A tryptophan on a strand of the plant RNA methyltransferase At5g10620 marks the site on this target. Around it lies a patch of hydrophobic side chains, bordered by a helix that carries several acidic residues. The binder is a 124-residue nanobody.

Target sequence: MIISLSFNPFNTKTPTHPGRKCKYSGQAVRALPLRILTVGRRRSRGVQLLVEEYKDKLKHYCTVDDIQIRSNPKNSCDVKAQVEREDMAVMQHIRSEDWVVMLDEHGSDIESKQMAELLGDAGETGSSRLLFCIGGPYGHGPQLRDRANVTIRLSSLVLNHQIALIVLLEQLYRAWTILKGQNYHH

Starting binder: EVQLVESGGGVVQPGRSLRLSCAASGFTISSNAMHWVRQAPGKGLEWIGNINAYGFKVYNPSLKSLVTISRDDSTNTLYLQMNSLRAEDTAIYYCAKSRNPYLWFGRLGLLEYWGKGTLVTVSS

This is the structural model for those sequences.
């Protein structure tokens, strides 16, 4: 039985430039599909109008799949049970190949340039889908917390989930303008 | 000139914890993306997670509850804390440096420098 394979950790056939600079400005960047999951009540009309405006801006760079998971608030029901039901619903929209970014108030602070680098890295590595999760009023459940590849925070201020969605969309749009070397448009 | 030296492996009983170290020389780990990868006997490479130059930690979800990646910038050392070890965690554990210091995703083909590895054997 011949299974003793010699491992060579340097046997990667990387092509050319061993000192590649980490700049994406003005270079071709492959856009990965984005899925945005939000948990909560029906969006207010003003919020939905802004969501559509940002999705229109983003469609020139990448596909955006916007999934709203309705919170099912029973009258004074057990918060733990509500979070568990929301968690199960969120997991229905996540695939094994997704790179999952969980937005949480205890996550690591991310800057606009870092968001752009995240998007650029995803495009350079190929076929993954990026998935952003915004939880409901009681936060994320344990299955999503275990599944998430990274946890980030968009602001040191506490943001409700509908405002957090708008901030996320703004930062995704800004990240794309950074990647394409374009001026930000208001 | 770039060198990565893993240590802290050995034989441990199931259920125990173990911390691996990776001493780096020839570059500053806090300015780079650093990764942990393992290979069980007769198996392929399994990416565990990374910490990039910004300090963001990204994990393989199948291992996330078992491991914690950290670094000590003053000693230029990367760490892997492993808890509740099982027999299937028996593997050679490697630390690696990716070409892009800001790499967010664990892609084995993007890892340019590797250590020699340290063996962890989990057995009773």
């Amino acid at each position: 039985m011949i299974i003793s394979l010699s491992f060579n950790p340097f046997n990667t056939k990387t092509p050319t430039h061993p000192g590649r600079k980490c700049k994406y400005s003005g270079q071709a960047v492959r856009a990965l599909p984005l899925r945005i999951l939000t948990v909560g009540r029906r969006r207010s009309r003003g919020v939905q109008l802004l969501v559509e405006e940002y999705k229109d801006k983003l469609k020139h760079y990448c596909t955006v799949d916007d999934i709203q998971i309705r919170s099912n608030p029973k009258n004074s029901c057990d918060v733990k049970a509500q979070v568990e039901r929301e968690d199960m619903a969120v997991m229905q929209h996540i695939r094994s190949e997704d790179w999952v970014v969980m937005l949480d108030e205890h996550g690591s602070d991310i800057e606009s340039k870092q968001m752009a680098e995240l998007l650029g890295d995803a495009g350079e590595t190929g076929s993954s889908r990026l998935l952003f999760c915004i939880g409901g009023p009681y936060g994320h459940g344990p299955q999503l917390r275990d599944r998430a590849n990274v946890t980030i925070r968009l602001s040191s201020l506490v943001l409700n989930h509908q405002i957090a969605l708008i901030v996320l969309l703004e930062q995704l749009y800004r990240a794309w303008t950074i990647l394409k070397g374009q001026n930000y448009h208001h | 000139e770039v060198q990565l030296v893993e240590s802290g492996g050995g034989v441990v009983q199931p259920g125990r914890s173990l911390r691996l170290s990776c001493a780096a020389s020839g570059f500053t780990i806090s300015s780079n993306a650093m990764h942990w990868v393992r290979q069980a006997p007769g198996k392929g490479l399994e990416w565990i997670g990374n910490i990039n130059a910004y300090g963001f930690k990204v994990y393989n979800p199948s291992l996330k509850s078992l491991v914690t990646i950290s670094r000590d910038d003053s000693t230029n050392t990367l760490y892997l804390q492993m808890n509740s070890l099982r027999a299937e965690d028996t593997a050679i554990y490697y630390c690696a440096k990716s070409r892009n210091p800001y790499l967010w995703f664990g892609r084995l083909g993007l890892l340019e420098y590797w250590g020699k590895g340290t063996l962890v054997t989990v057995s009773s």

All structures and binding effects here come from computation, not experiment. Residues are numbered sequentially along each chain, not by an antibody scheme.

At the start, the binder's CDR2 loop lies against the target's strands, loops and helix, while CDR3 sets Trp104 and Phe105 along that helix, with Phe105 also reaching the target's Trp99. Each design is compared with the reference, meaning the best design so far, initially the starting binder.

## Design 1: positions 58 and 113

Does changing valine 58 to threonine and tyrosine 113 to glycine improve binding?

Prediction: Yes, an improvement. In CDR2, Thr58 keeps valine's packing against the target's Trp99 and Val150 but loses Asn149. Position 113 in CDR3 has no steady contact before or after. The pose shifts, and the binder's Trp104 gains the target's Val150. Threonine's valine-like shape probably preserves the fit, but neither replacement can be credited alone. Both carry forward into the new reference.

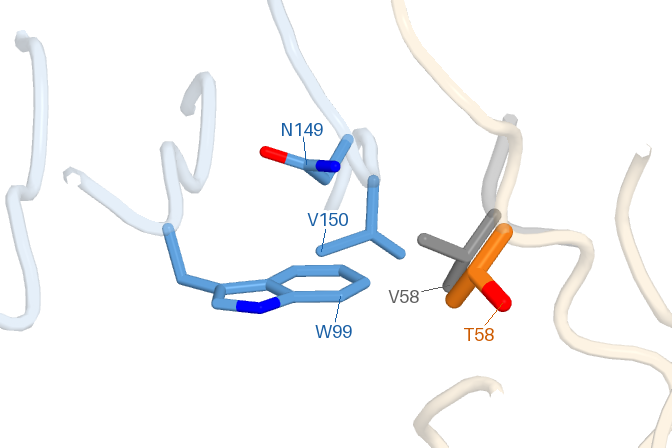
Valine 58 to threonine beside the target's Trp99, Asn149 and Val150, with the old side chain gray, the new one orange and target residues blue. These views use one predicted model apiece and draw its polar contacts as dashes; the text follows the consensus of the predictions, so the two can differ.

## Design 2: positions 56 and 102

Do phenylalanine 56 to tyrosine and tyrosine 102 to aspartate make the binder less effective?

Prediction: Yes, far less effective, with no reliable pose. In the reference, Phe56 of CDR2 nestles among the target's Ser108, Asp109, Ile110, Gln114 and Ile152, where an added hydroxyl may not fit. The binder's Tyr102 only grazes the target's Glu117 and Asp121, which could repel an aspartate.

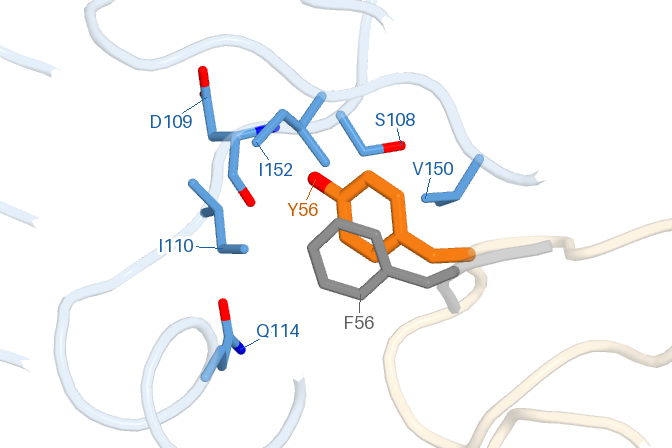
Phenylalanine 56 to tyrosine, laid onto the reference pose, near the target's Asp109, Ile110 and Ile152.

## Design 3: positions 56 and 105

What do phenylalanine 56 to tyrosine and phenylalanine 105 to glycine do to affinity?

Prediction: They reduce it sharply, and no convincing complex emerges. Glycine removes the CDR3 ring that covers the target's Trp99, Leu118, Asp121, Ala122 and Thr125, and it makes the backbone more flexible. Tyr56 again comes with a second replacement, so its own cost is unknown.

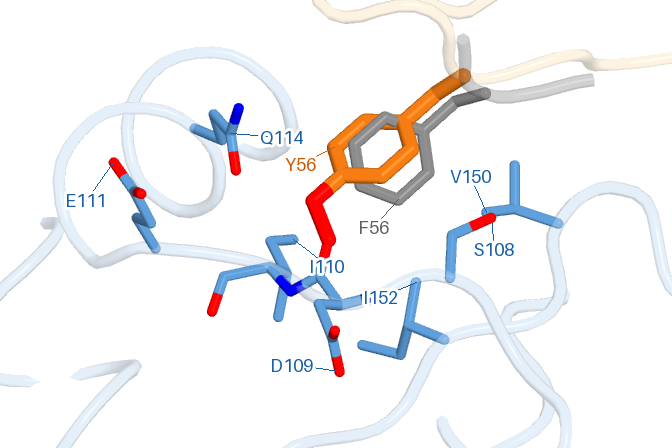
Phenylalanine 56 to tyrosine among the target's Ser108, Ile110, Gln114 and Ile152.

## Design 4: positions 106 and 110

Would glycine 106 to arginine with leucine 110 to serine help or hurt the interaction?

Prediction: Hurt, and the pose becomes uncertain. Neither original CDR3 residue touches the target steadily, so contacts do not explain the loss. The loop may rely on glycine's backbone freedom or leucine's bulk to hold its shape.

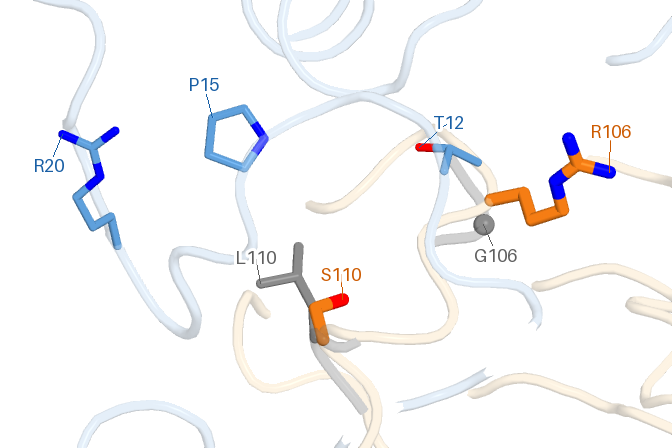
Glycine 106 to arginine and leucine 110 to serine, with the target's Thr12, Pro15 and Arg20.

## Design 5: positions 57, 59 and 105

Would you expect lysine 57 to arginine, tyrosine 59 to phenylalanine and phenylalanine 105 to serine to loosen the binder's hold?

Prediction: Yes, it loosens greatly, leaving no dependable pose. The CDR2 replacements are conservative: Lys57 only brushes the target's Asn149 and Val150, and Tyr59 hydrogen-bonds to Asn149 through its backbone, which phenylalanine retains. The likelier cause is a small polar serine where Phe105 meets the target's Trp99 and Leu118, though this design does not isolate it.

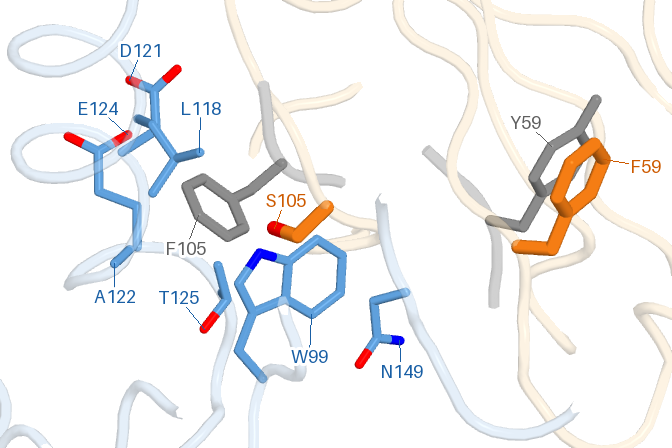
Phenylalanine 105 to serine and tyrosine 59 to phenylalanine, with the target's Trp99, Leu118 and Asn149.

## Design 6: positions 56 and 109

Is binding gained or reduced with phenylalanine 56 to tryptophan and glycine 109 to leucine?

Prediction: Much reduced, and the binder cannot be placed with confidence. Tryptophan may be too large for the space Phe56 fills by the target's Ile110 and Ile152. The binder's Gly109 has no steady target contact, but leucine there could distort CDR3.

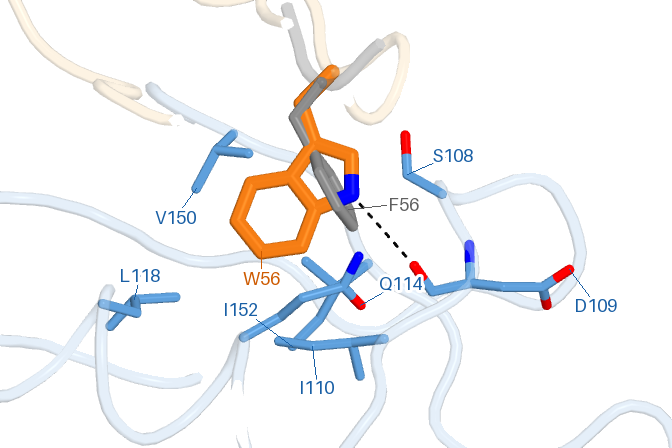
Phenylalanine 56 to tryptophan near the target's Ile110, Gln114 and Ile152.

## Design 7: position 105

Does phenylalanine 105 to histidine represent an improvement in binding?

Prediction: No, a large regression, without a reliable pose. This lone replacement shows that Phe105 matters in its own right. Histidine is also aromatic, but it is smaller and more polar, probably a poor match for the target's hydrophobic Trp99, Leu118 and Ala122.

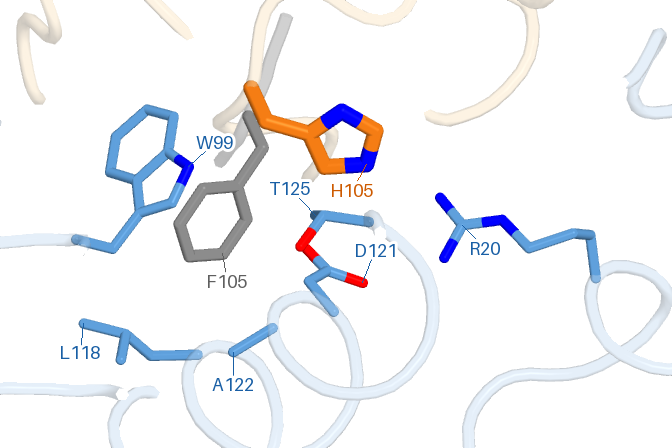
Phenylalanine 105 to histidine, laid onto the reference pose, by the target's Trp99, Leu118 and Ala122.

## Design 8: positions 102, 105 and 110

Do tyrosine 102 to arginine, phenylalanine 105 to leucine and leucine 110 to phenylalanine render the binder less effective?

Prediction: Yes, far less effective, and its placement is unclear. Arginine might suit the target's Glu117 and Asp121, which Tyr102 skims, but any benefit is hidden. Leu105 stays hydrophobic yet lacks the flat ring that may be needed against the target's Trp99. The binder's Leu110 has no steady contact to lose, and the effects cannot be separated.

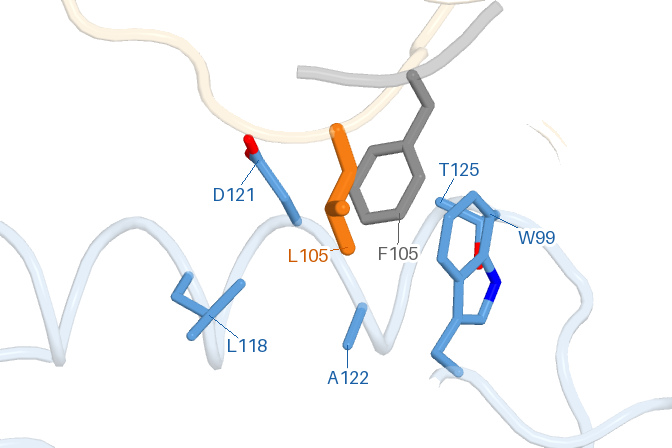
Phenylalanine 105 to leucine with the target's Trp99, Leu118 and Thr125.

## Design 9: positions 56, 58 and 100

What happens to affinity with phenylalanine 56 to methionine, threonine 58 to valine and asparagine 100 to tyrosine?

Prediction: It falls, and no trustworthy pose remains. Val58 restores the starting residue, and Asn100 in CDR3 has only a glancing contact with the target's Lys23. Flexible methionine may be an incomplete substitute for the Phe56 ring against the target's Ile110 and Ile152, although the other replacements could contribute.

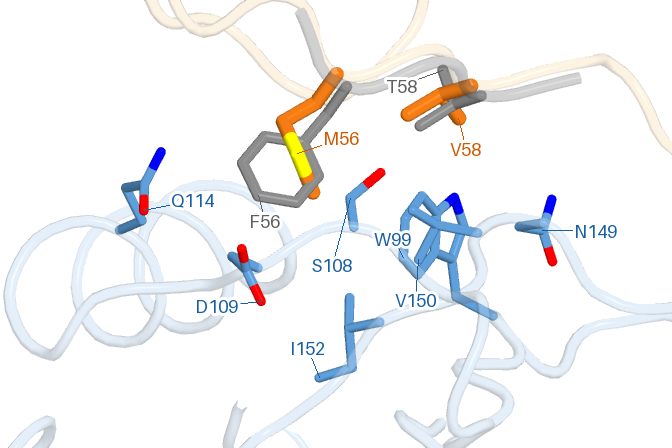
Phenylalanine 56 to methionine and threonine 58 to valine, with the target's Trp99, Val150 and Ile152.

## Design 10: position 56

Would phenylalanine 56 to arginine help or hurt the interaction?

Prediction: Hurt, badly, with no convincing complex. Although the target's Asp109 is nearby, Phe56 also rests on the target's Ile110 and Ile152. Burying a charge against those isoleucines probably costs more than any attraction to the aspartate repays.

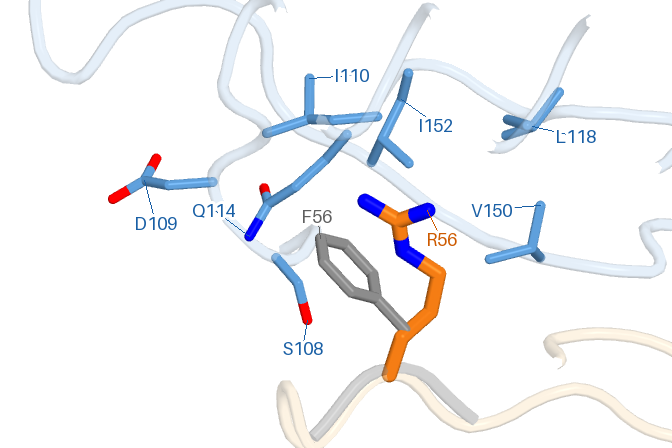
Phenylalanine 56 to arginine, laid onto the reference pose, near the target's Asp109, Ile110 and Ile152.

## Design 11: position 109

Would you expect glycine 109 to proline to loosen the binder's hold?

Prediction: Yes, it loosens greatly, and the pose is uncertain. Contacts offer no explanation, since Gly109 makes no lasting ones with the target. Proline restricts the backbone and may prevent the CDR3 shape that presents Trp104 and Phe105.

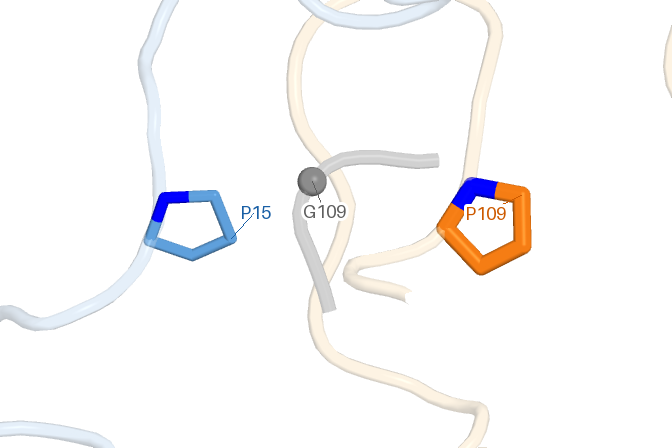
Glycine 109 to proline, laid onto the reference pose, with the target's Pro15.

## Design 12: positions 54 and 58

Is binding gained or reduced with tyrosine 54 to serine and threonine 58 to lysine?

Prediction: Greatly reduced, with no dependable pose. Tyr54 in CDR2 lies against the target's Gln114 and Glu117 and hydrogen-bonds to the latter, a reach serine probably lacks. Lysine meanwhile puts a long, charged chain where Thr58 meets the target's Trp99 and Val150. Either could account for the loss.

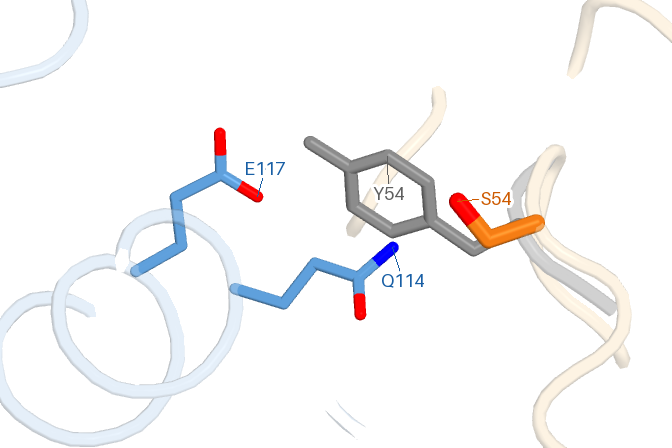
Tyrosine 54 to serine, laid onto the reference pose, beside the target's Gln114 and Glu117.

## Design 13: positions 104 and 105

Does changing tryptophan 104 to asparagine and phenylalanine 105 to leucine improve binding?

Prediction: No, it is a large regression, and the binder finds no clear placement. Trp104 spans the target's Ile110, Gln114, Glu117, Leu118 and Val150, while its backbone hydrogen-bonds to Asp121. Small, polar asparagine is unlikely to cover that surface, and the neighboring ring at 105 disappears too.

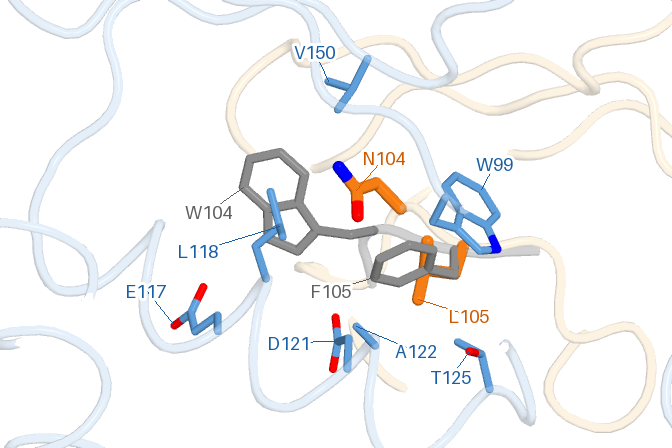
Tryptophan 104 to asparagine and phenylalanine 105 to leucine, laid onto the reference pose, with the target's Trp99, Leu118 and Asp121.

## Design 14: position 58

Does threonine 58 to leucine render the binder less effective?

Prediction: Yes, far less effective, without a reliable pose. Thr58 sits against the target's Trp99 and Val150, which might seem to invite a more hydrophobic residue. Leucine, however, is longer than threonine or valine and branches farther from the backbone, so it may crowd this spot.

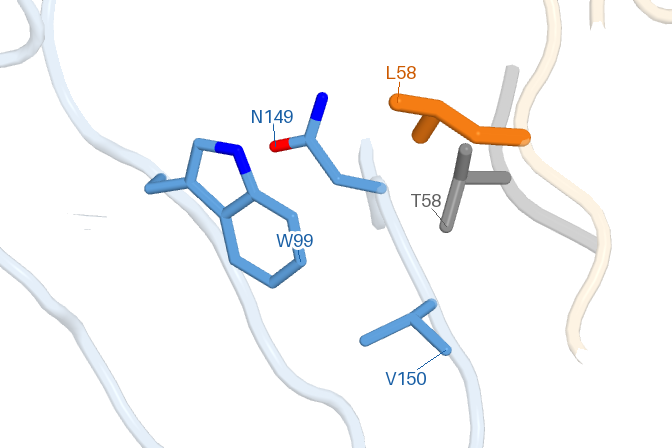
Threonine 58 to leucine beside the target's Trp99, Asn149 and Val150.

## Design 15: position 103

What does leucine 103 to arginine do to affinity?

Prediction: It raises it greatly. Leu103 in CDR3 hardly reaches the target's Asp121, whereas arginine forms salt bridges with Asp121 and Glu124 and packs against Asp121 and Thr125. A long, positive side chain appears well suited to this acidic face of the helix.

The pose also shifts. The binder's Thr58 gains packing with the target's Asn149, Tyr102 settles against the target's Glu117 as Trp104 leaves it, and the backbone of Phe105 hydrogen-bonds to the target's Asp121. This design becomes the reference.

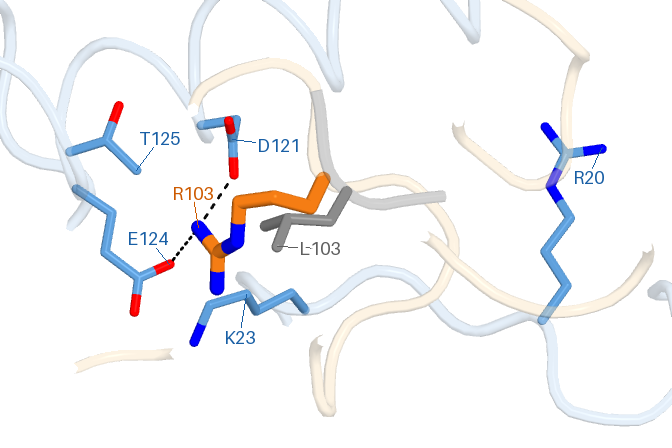
Leucine 103 to arginine with the target's Asp121, Glu124 and Thr125.

## Design 16: positions 57, 58 and 113

Would lysine 57 to leucine, threonine 58 to valine and glycine 113 to tyrosine help or hurt the interaction?

Prediction: Help. The pose shifts, but the contacts do not explain the gain: position 57 still grazes the target's Asn149 and Val150, position 58 still packs against them, and position 113 has no steady partner. Both replacements from design 1 are undone, so neither seems essential here, though Leu57 is not tested alone. All three changes enter the new reference.

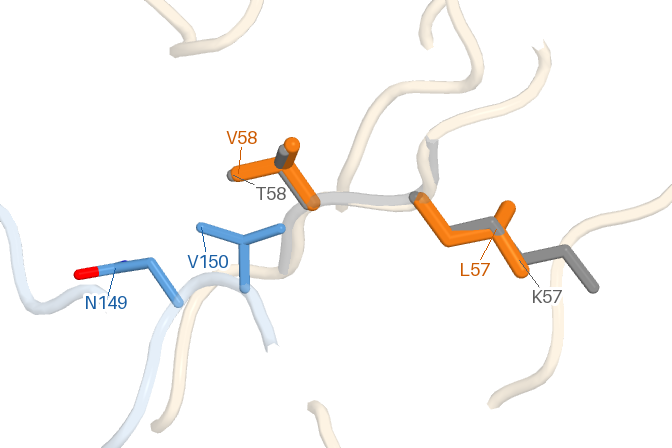
Threonine 58 to valine and lysine 57 to leucine beside the target's Asn149 and Val150.

## Design 17: position 103

Would you expect arginine 103 to histidine to loosen the binder's hold?

Prediction: Yes, it loosens greatly. Histidine, shorter and mostly uncharged, loses the salt bridges to the target's Asp121 and Glu124 and only brushes Asp121. The pose shifts, and the binder's Arg107 no longer packs against the target's Thr125. As with leucine here, reach and charge seem to be what is missing.

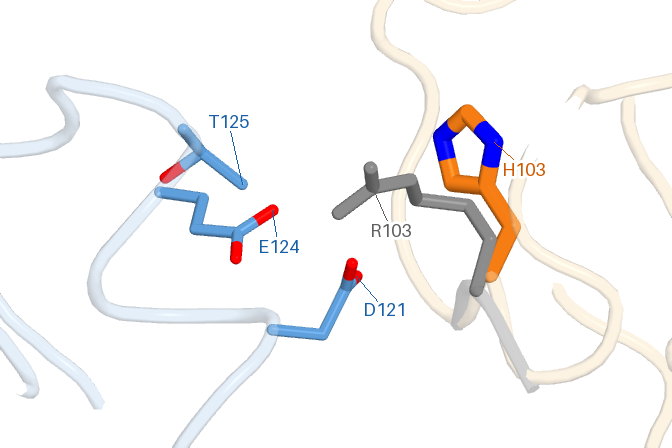
Arginine 103 to histidine with the target's Asp121, Glu124 and Thr125.

## Design 18: position 104

Is binding gained or reduced with tryptophan 104 to leucine?

Prediction: Much reduced, with no convincing pose even though Arg103 is present. In the reference, Trp104 covers the target's Ile110, Gln114, Leu118, Asp121 and Val150. Leucine is hydrophobic too, but probably too small to bridge from helix to strand.

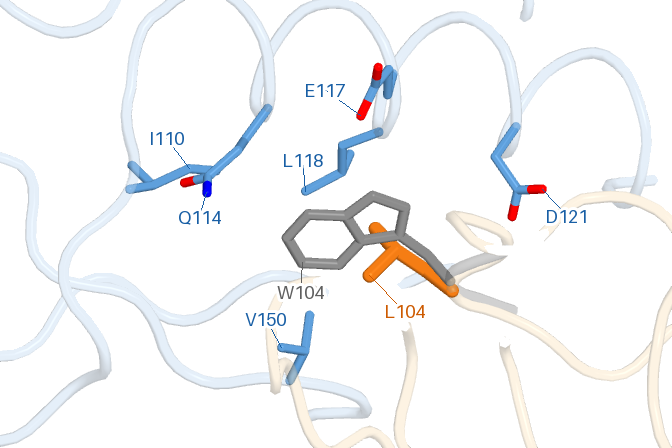
Tryptophan 104 to leucine, laid onto the reference pose, among the target's Ile110, Leu118 and Val150.

## The overall result

Which design comes out best?

Design 16 does, with a confidently modelled interface and far better predicted binding than the start. Its only net replacements are lysine 57 to leucine and leucine 103 to arginine.

Final binder: EVQLVESGGGVVQPGRSLRLSCAASGFTISSNAMHWVRQAPGKGLEWIGNINAYGFLVYNPSLKSLVTISRDDSTNTLYLQMNSLRAEDTAIYYCAKSRNPYRWFGRLGLLEYWGKGTLVTVSS

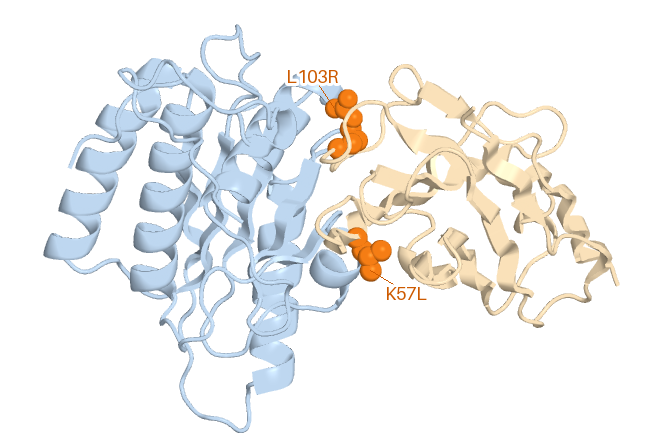
The whole final complex, with the target pale blue, the binder pale orange and side chains that differ from the start as orange spheres.

## What does this target want from a binder?

The predictions favor an aromatic core: Phe56 against the target's Ile110 and Ile152, Trp104 across its Leu118 and Val150, and Phe105 against its Trp99 and Ala122. Beside that core they favor arginine at 103, reaching the target's Asp121 and Glu124, and a compact valine or threonine at 58. The best model also keeps hydrogen bonds from the binder's Tyr54 to the target's Glu117, and from the backbone of Tyr59 to the target's Asn149.

They disfavor a smaller side chain at 104, histidine at 103 or 105, arginine at 56 and leucine at 58. Every design that replaces a core aromatic fares worse, even when the substitute is similar. They also argue for leaving the CDR3 glycines at 106 and especially 109 alone, since residues with no steady target contact may still shape the loop.